The target was a HEPN domain-containing protein from Selenomonas sp.

Target sequence: MSGDETLLDIAKRNFVTAETMMKLVEADDGYLNVVGYHAEQAIELAIKHYLETHGIKYPMTHDISQLTARIPDEAMEPFEDIENSAANITNMEAKTRYIKNYRLSRRIVEKALHQAEGIIKWLANESAGDKDK

Starting minibinder: SSAEAELRKYFSIIQTLPNAARARVAKAIEDHEKSGSSDEELLEKIKAIVEKYLKYMADFKKEHGEEAFAEFLALQ

Predicted structure:
Amino acid sequence: MSGDETLLDIAKRNFVTAETMMKLVEADDGYLNVVGYHAEQAIELAIKHYLETHGIKYPMTHDISQLTARIPDEAMEPFEDIENSAANITNMEAKTRYIKNYRLSRRIVEKALHQAEGIIKWLANESAGDKDK
Amino acid sequence: SSAEAELRKYFSIIQTLPNAARARVAKAIEDHEKSGSSDEELLEKIKAIVEKYLKYMADFKKEHGEEAFAEFLALQ
Repeated sequence: MSGDETLLDIAKRNFVTAETMMKLVEADDGYLNVVGYHAEQAIELAIKHYLETHGIKYPMTHDISQLTARIPDEAMEPFEDIENSAANITNMEAKTRYIKNYRLSRRIVEKALHQAEGIIKWLANESAGDKDK
Repeated sequence: SSAEAELRKYFSIIQTLPNAARARVAKAIEDHEKSGSSDEELLEKIKAIVEKYLKYMADFKKEHGEEAFAEFLALQ
């Protein structure tokens, strides 16, 4: 039924969009910015989903480091790689919408896709519980 | 106070750290202001953040080299 949507569901759509748009990069490297933008949105929404479902308030921001700083130290293990990349990820949203002639590197975009996939899978497993219950 | 003077010293170091470190420091200051915790407790949290990120940066440079480290810093 409608109304059951989560921020993780929205994150997944952004990840699938980014992954799909990666196929266009060979023909037009402008799609590196499109891929990076949606990868950032996927990661941002995934982090917000975690905070929301654990009752942690967070600012309305695109700044990844401000969001990861809200995660308690004891819960940081799955988010450490993302936090260490936070400036790269934040710039994928901040610099790709309006700055002409700016290009994200393929290497950084591919890393963000991997990070988005990893955290989305981790969150899905946390929500669904363990198969060997 | 001596905690206050020491905090000022750490704030200059903090400006050299990644965005993630500054975000953690900002959160620690916010919590301190809201909870009324002691300046000594704030100082200990800030020391821990600074030590963690200085170590991370040193390890990053050692593992990935000067060029990768310069690129990392440029994005902060």

All structures and binding effects described here were computed, not measured.

## Mutant 1

The first mutation was Lys52→Arg, in the binder's third helix, where the lysine only grazed the target's Glu83. Predicted binding was weaker, so the starting design remained the current lead. The mutant could not be placed reliably on the target. Arginine kept the positive charge, and the lysine's one faint contact did not explain the loss.

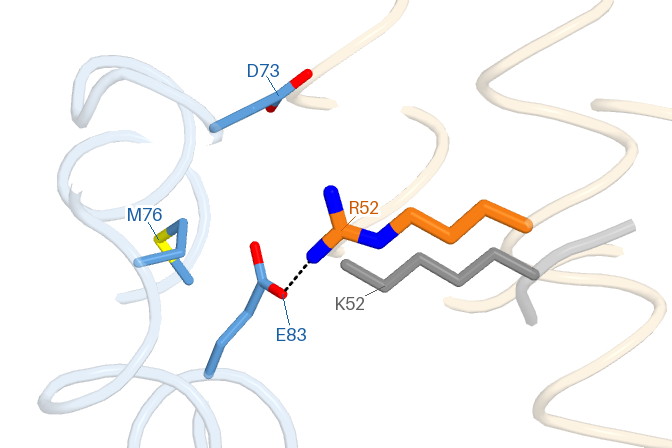
Lys52→Arg is shown near the target's Asp73, Met76 and Glu83, with the old side chain gray, the new one orange and target residues blue. Dashes in these pictures mark polar contacts in a single prediction; the text goes by what most predictions agree on, which may be fewer bonds.

## Mutant 2

Next came Arg24→Asn/Tyr56→Phe. Arg24, in the binder's second helix, hydrogen-bonded to the target backbone at Thr68, Ala69 and Ile71, lay against Ala69 and Met76, and formed salt bridges with Asp73 and Glu83. Tyr56, in the third helix, rested on the target's Asn84.

The pair was predicted to be highly damaging, and no dependable binding mode emerged. Short, neutral asparagine probably could not replace arginine's network, although the loss of the tyrosine hydroxyl may also have mattered.

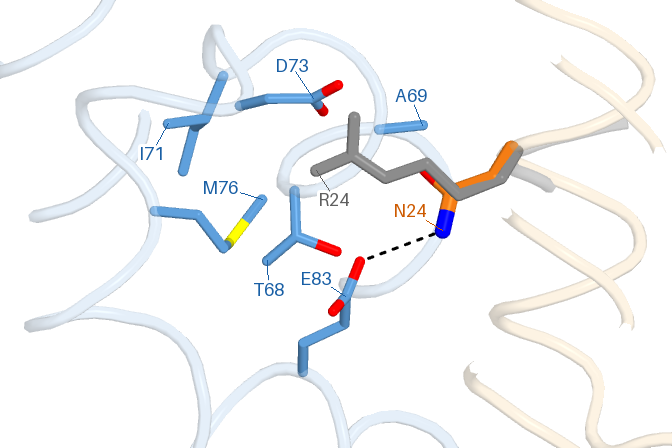
Arg24→Asn is shown with the target's Thr68, Ala69, Ile71, Asp73, Met76 and Glu83.

## Mutant 3

Arg24→Gln/Lys27→Arg changed the same arginine along with a lysine one turn further along its helix. That lysine leaned on the target's Arg70, bringing two positive charges close together.

This mutant was predicted to bind much more weakly, and its position on the target was uncertain. Glutamine could offer no salt bridges to the target's two acids, while arginine at 27 retained the like charge. Either mutation could have contributed.

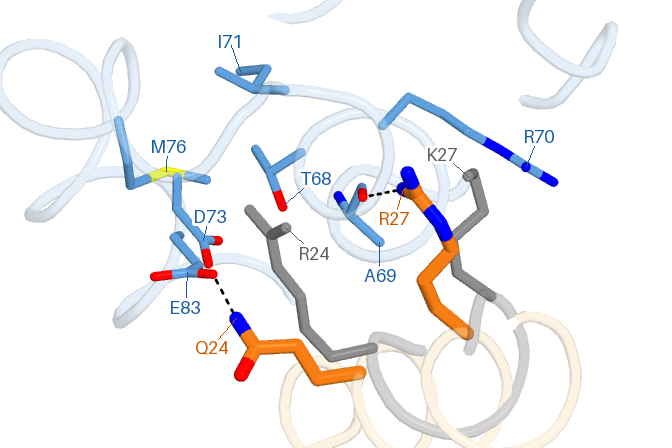
Arg24→Gln/Lys27→Arg is shown with target residues including Ala69, Arg70, Asp73 and Glu83.

## Mutant 4

In Lys9→Trp/Ala20→Val, the first-helix lysine had no lasting contact with the target, while the second-helix alanine sat against the target's Glu83. The combination was predicted to be deleterious, with no well-defined complex. Branched valine may have crowded a spot suited to a methyl group, but its effect could not be separated from the tryptophan's.

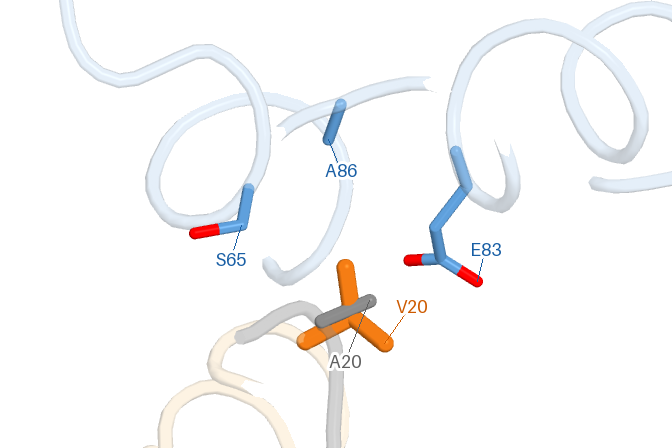
Ala20→Val is shown beside the target's Ser65, Glu83 and Ala86.

## Mutant 5

Lys52→Leu replaced the binder lysine that brushed the target's Glu83. Predicted binding was much weaker, and the mutant found no convincing placement. Losing a positive charge beside an acidic surface was a plausible cause. Charge could not be the whole story, though, since arginine had also fared poorly in this background.

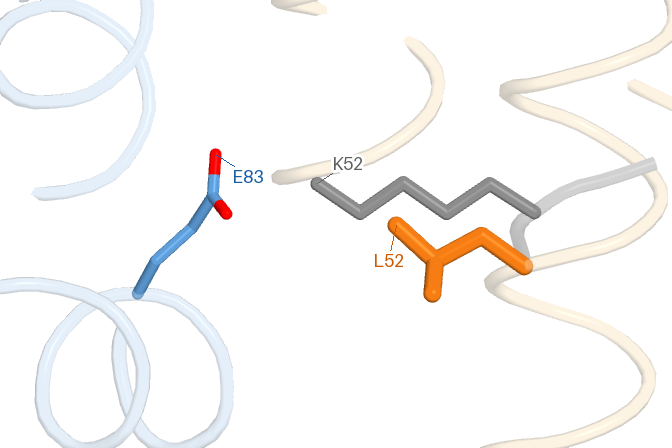
Lys52→Leu is shown near the target's Glu83.

## Mutant 6

Ala23→Leu/Glu30→Asp altered two sites in the binder's second helix. Ala23 nestled against the target's Ser65, and Glu30 formed a salt bridge with its Arg70.

Together they were predicted to be severely damaging, leaving the binding geometry unresolved. Leucine may have been too bulky for the alanine's place, or aspartate, one carbon shorter than glutamate, may have fallen short of the arginine.

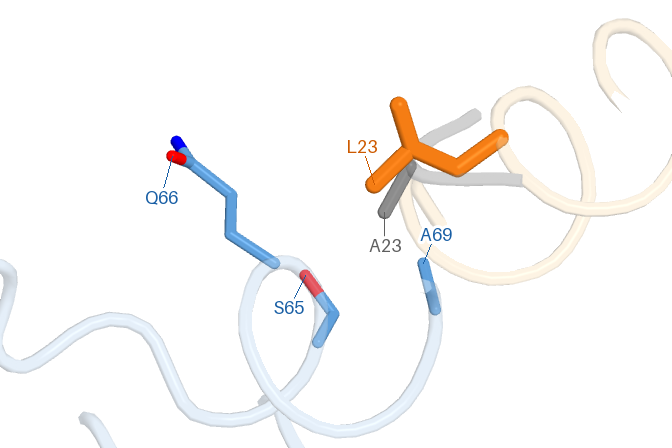
Ala23→Leu is shown with the target's Ser65, Gln66 and Ala69.

## Mutant 7

Arg24→Met/Lys52→His replaced the binder arginine that bridged the target's Asp73 and Glu83, and the lysine at the fringe of Glu83. The mutant was predicted to bind far more weakly and could not be positioned with confidence. Methionine is long but uncharged, and histidine is mostly neutral, so the binder probably suffered from giving up two positive charges near an acidic patch.

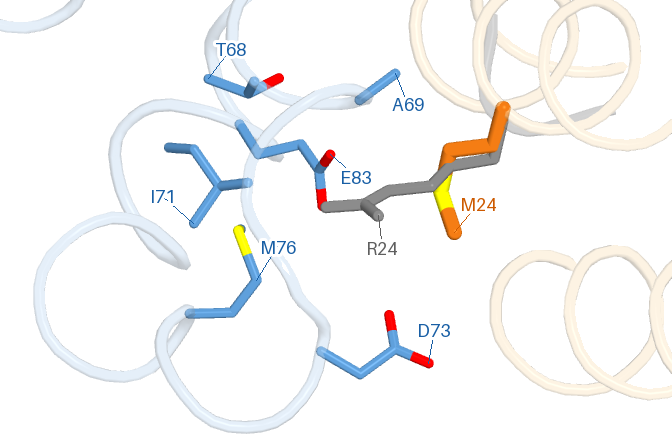
Arg24→Met is overlaid on the current lead's pose, with target residues including Asp73, Met76 and Glu83.

## Mutant 8

Both mutations in Ala48→Pro/Tyr53→Phe lay in the binder's third helix. Ala48 had no persistent contact with the target, and Tyr53 hydrogen-bonded to the target's Glu83.

Predicted binding was much stronger, and this mutant became the current lead. Phe53 now lay against Glu83, while Pro48 stayed clear of the target. The ring may have fitted better without a hydroxyl to accommodate, or proline may have reshaped the helix and adjusted how it met the target. Neither mutation was tested alone.

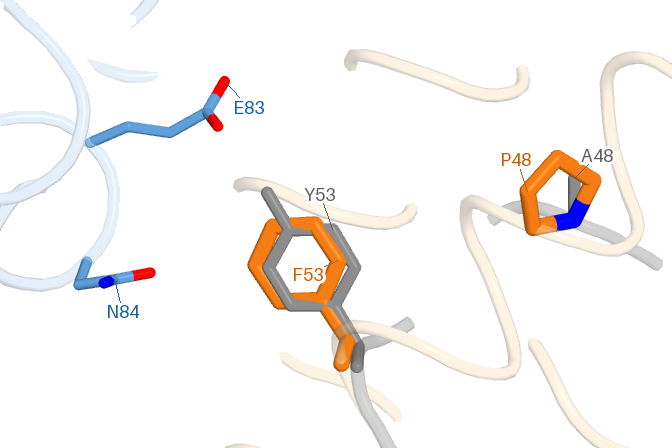
Tyr53→Phe/Ala48→Pro is shown with the target's Glu83 and Asn84.

## Mutant 9

On that new background came Asn19→Lys/Ala20→Gly, in the second helix. Asn19 made only glancing contact with the target's Ser65, and Ala20 rested on its Glu83.

The change was predicted to be strongly deleterious, and no trustworthy arrangement of the complex was found. Glycine removed a packing methyl group and tends to loosen helices. With the earlier valine mutant, this hinted that alanine suited position 20, though both tests included a second mutation.

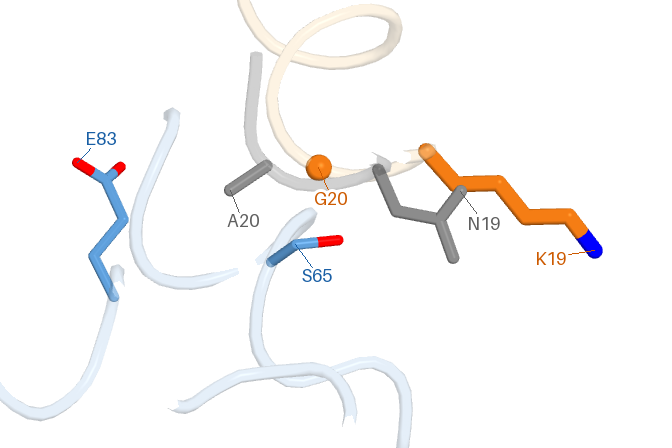
Asn19→Lys/Ala20→Gly is overlaid on the current lead's pose, with the target's Ser65 and Glu83.

## Mutant 10

Ala23→Asn/Arg24→Gln replaced the binder alanine beside the target's Ser65 and the arginine that held the target's backbone, Asp73 and Glu83. Predicted binding was far weaker, with no reliable placement. Two neutral amides apparently could not stand in for a small packing group and a long cation, although their shares of the loss were unknown.

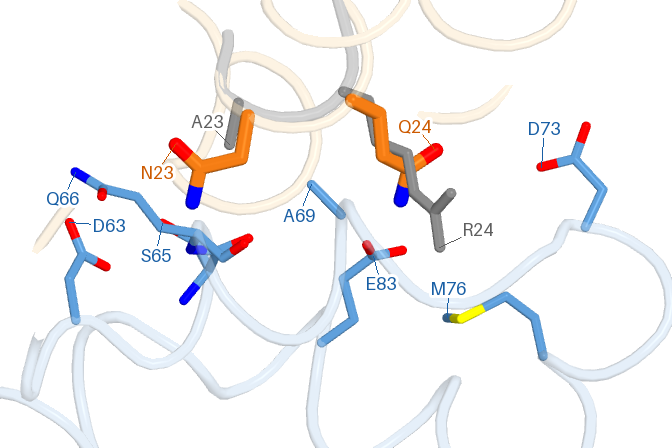
Ala23→Asn/Arg24→Gln is overlaid on the current lead's pose, with target residues including Ser65, Ala69, Asp73 and Glu83.

## Mutant 11

Lys52→Phe was made in the current lead, where the binder's Lys52 now formed a salt bridge with the target's Glu80. This single mutation was predicted to be very damaging, and the complex became ill-defined. An aromatic ring could not supply that salt bridge. As with leucine, a hydrophobic side chain seemed a poor match for the nearby carboxylates.

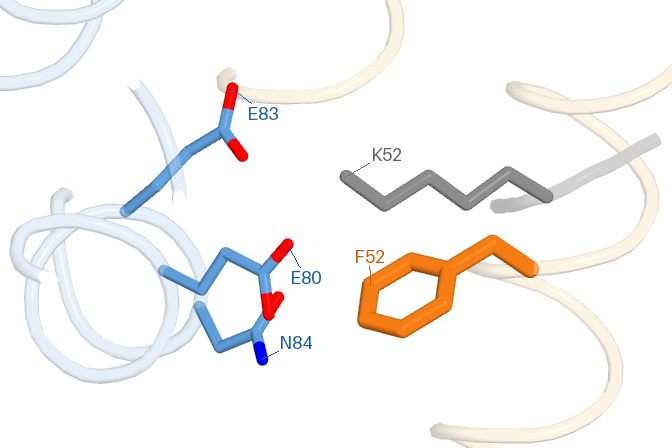
Lys52→Phe is shown with the target's Glu80, Glu83 and Asn84.

## Mutant 12

Lys52→Arg/Phe60→Tyr changed the lysine paired with the target's Glu80 and, further along the third helix, a phenylalanine with no regular target contact. The pair was predicted to be advantageous, and the mutant took over as the current lead.

Arg52 lay along Glu80, formed salt bridges with both Glu80 and Glu83, and hydrogen-bonded to the target's Asn84. Tyr60 gained a hydrogen bond to the target's Arg107. Elsewhere, the binder's Arg24, Phe53 and Leu75 picked up packing against Glu83, Asn84 and Asn88 respectively, while Arg24 lost its bond to the Ala69 backbone.

Arginine's broad guanidinium group can engage several partners, and tyrosine added a hydroxyl, so either could have helped. Lys52→Arg alone had weakened predicted binding in the starting design. Any benefit from it therefore probably depended on Tyr60 or on the Pro48/Phe53 background.

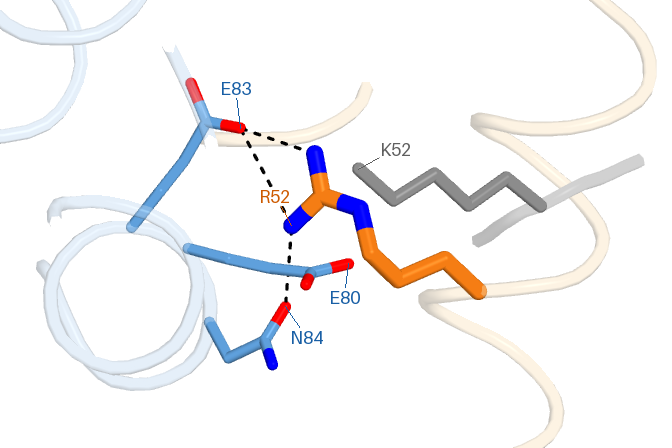
Lys52→Arg is shown with the target's Glu80, Glu83 and Asn84.

## Mutant 13

Arg24→Leu stood alone. In the current lead, this binder arginine bonded to the target backbone at Thr68 and Ile71, lay against Ala69, Met76 and Glu83, and paired with Asp73 and Glu83.

The mutant was predicted to bind much more weakly. Leu24 kept only the packing against Ala69 and Glu83, and the binder's Phe53 lost contact with Glu83. New bonds from the binder's Asn19 to the target's Ser65, and from the binder's Glu71 to the target's Ser105 and Arg107, did not compensate. This isolated the importance of Arg24, whose reach, charge and hydrogen-bond donors were the likely reason every replacement fared badly.

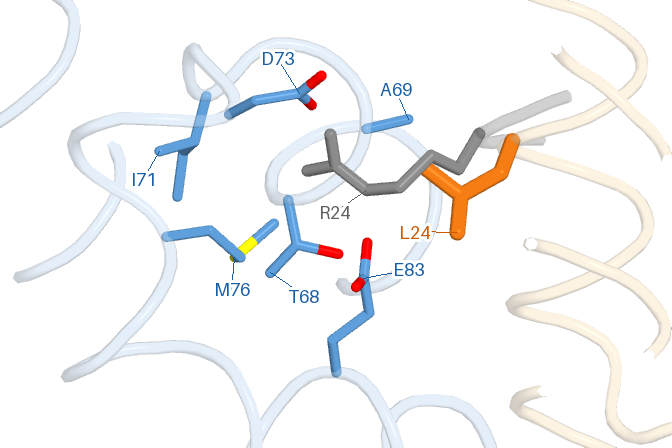
Arg24→Leu is shown with the target's Thr68, Ala69, Ile71, Asp73, Met76 and Glu83.

## Mutant 14

Lys27→Tyr replaced the second-helix lysine lying against the target's Arg70. It was predicted to be beneficial and was carried forward into the current lead.

Tyr27 covered both Ala69 and Arg70 of the target and hydrogen-bonded to Arg70. A neutral ring with a polar tip probably suited this spot because it offered more packing surface without setting one positive charge beside another.

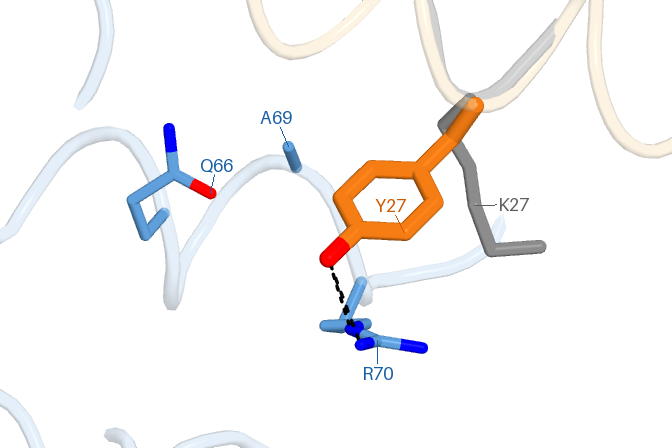
Lys27→Tyr is shown with the target's Gln66, Ala69 and Arg70.

## Mutant 15

Arg52→Lys/His64→Phe changed two third-helix residues. Arg52 engaged the target's Glu80, Glu83 and Asn84, while His64 lay against the target's Arg107 and hydrogen-bonded to it.

Predicted binding was much weaker. Lys52 retained both salt bridges but lost the packing on Glu80 and the bond to Asn84, and Phe64 made no sustained contact. The binder's Tyr60 also let go of Arg107, Tyr27 of Ala69 and Phe53 of Asn84, although Arg24 regained its bond to the Ala69 backbone. Losing both hydrogen bonds to Arg107 may have mattered as much as the change at 52.

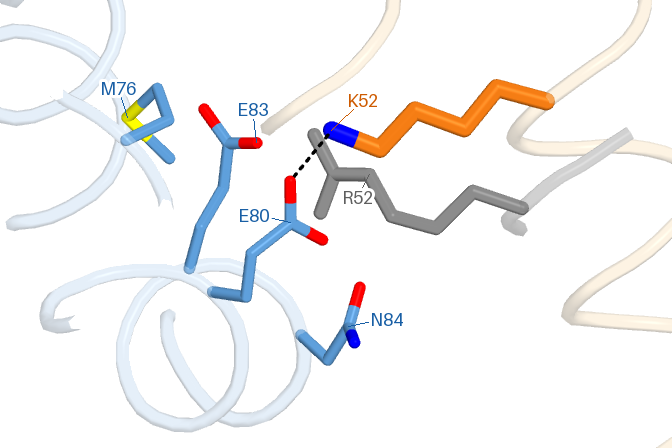
Arg52→Lys is shown with the target's Met76, Glu80, Glu83 and Asn84.

## Mutant 16

His64→Asn/Leu75→Ser replaced the histidine at the target's Arg107 and a leucine in the binder's fourth helix that rested across the target's Ala87, Asn88 and Asn91.

The pair was predicted to be strongly deleterious and was not kept. Asn64 had no stable contact, and Ser75 made only a hydrogen bond to Asn88. That bond apparently could not make up for the combined loss of the leucine's packing and the histidine's hold on Arg107.

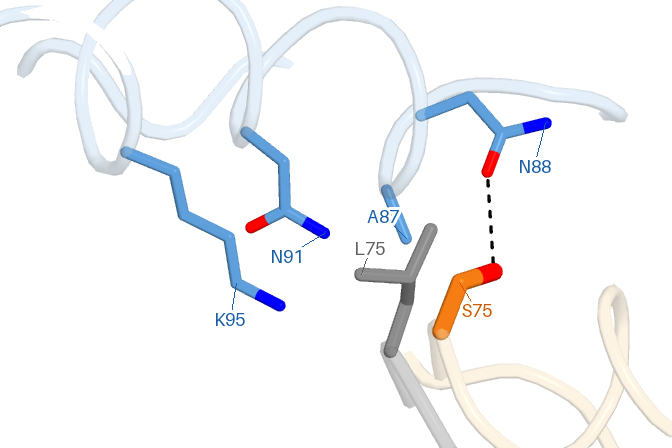
Leu75→Ser is shown with the target's Ala87, Asn88, Asn91 and Lys95.

## The final design

The best design overall was mutant 14, carrying Lys27→Tyr/Ala48→Pro/Lys52→Arg/Tyr53→Phe/Phe60→Tyr. It was predicted to bind far more tightly than the starting design, with a confidently modelled interface.

Final sequence: SSAEAELRKYFSIIQTLPNAARARVAYAIEDHEKSGSSDEELLEKIKPIVERFLKYMADYKKEHGEEAFAEFLALQ

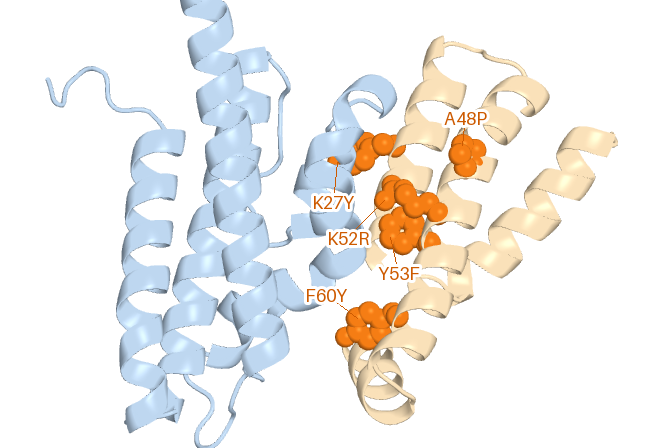
The whole final complex is shown with the target pale blue, the binder pale orange and the side chains that differ from the start as orange spheres.

## What this target wanted

Most clearly, the predictions favored arginine at binder position 24, reaching the target's Asp73, Glu83 and the backbone of Thr68 and Ile71. They also favored a positive charge at 52, facing Glu80 and Glu83, with arginine appearing useful only alongside other third-helix changes. Next to the target's Arg70, tyrosine at 27 was preferred to lysine.

The remaining preferences came from paired mutations and were less certain. The predictions favored small alanines at binder positions 20 and 23, near the target's Ser65, and Phe53, accompanied by Pro48, against its Glu83 and Asn84. They favored the polar rings of Tyr60 and His64 for hydrogen bonding to the target's Arg107, and hydrophobic Leu75 across its Ala87, Asn88 and Asn91. The binder's Tyr56 completed the modelled interface, resting on Asn84 and bonding to the target's Lys111.

The changes to avoid, according to these predictions, were neutral replacements at 24 and hydrophobic ones at 52. More tentatively, they argued against added bulk at 20 or 23, glycine at 20, a shorter acid at 30, and giving up the histidine at 64 or the leucine at 75.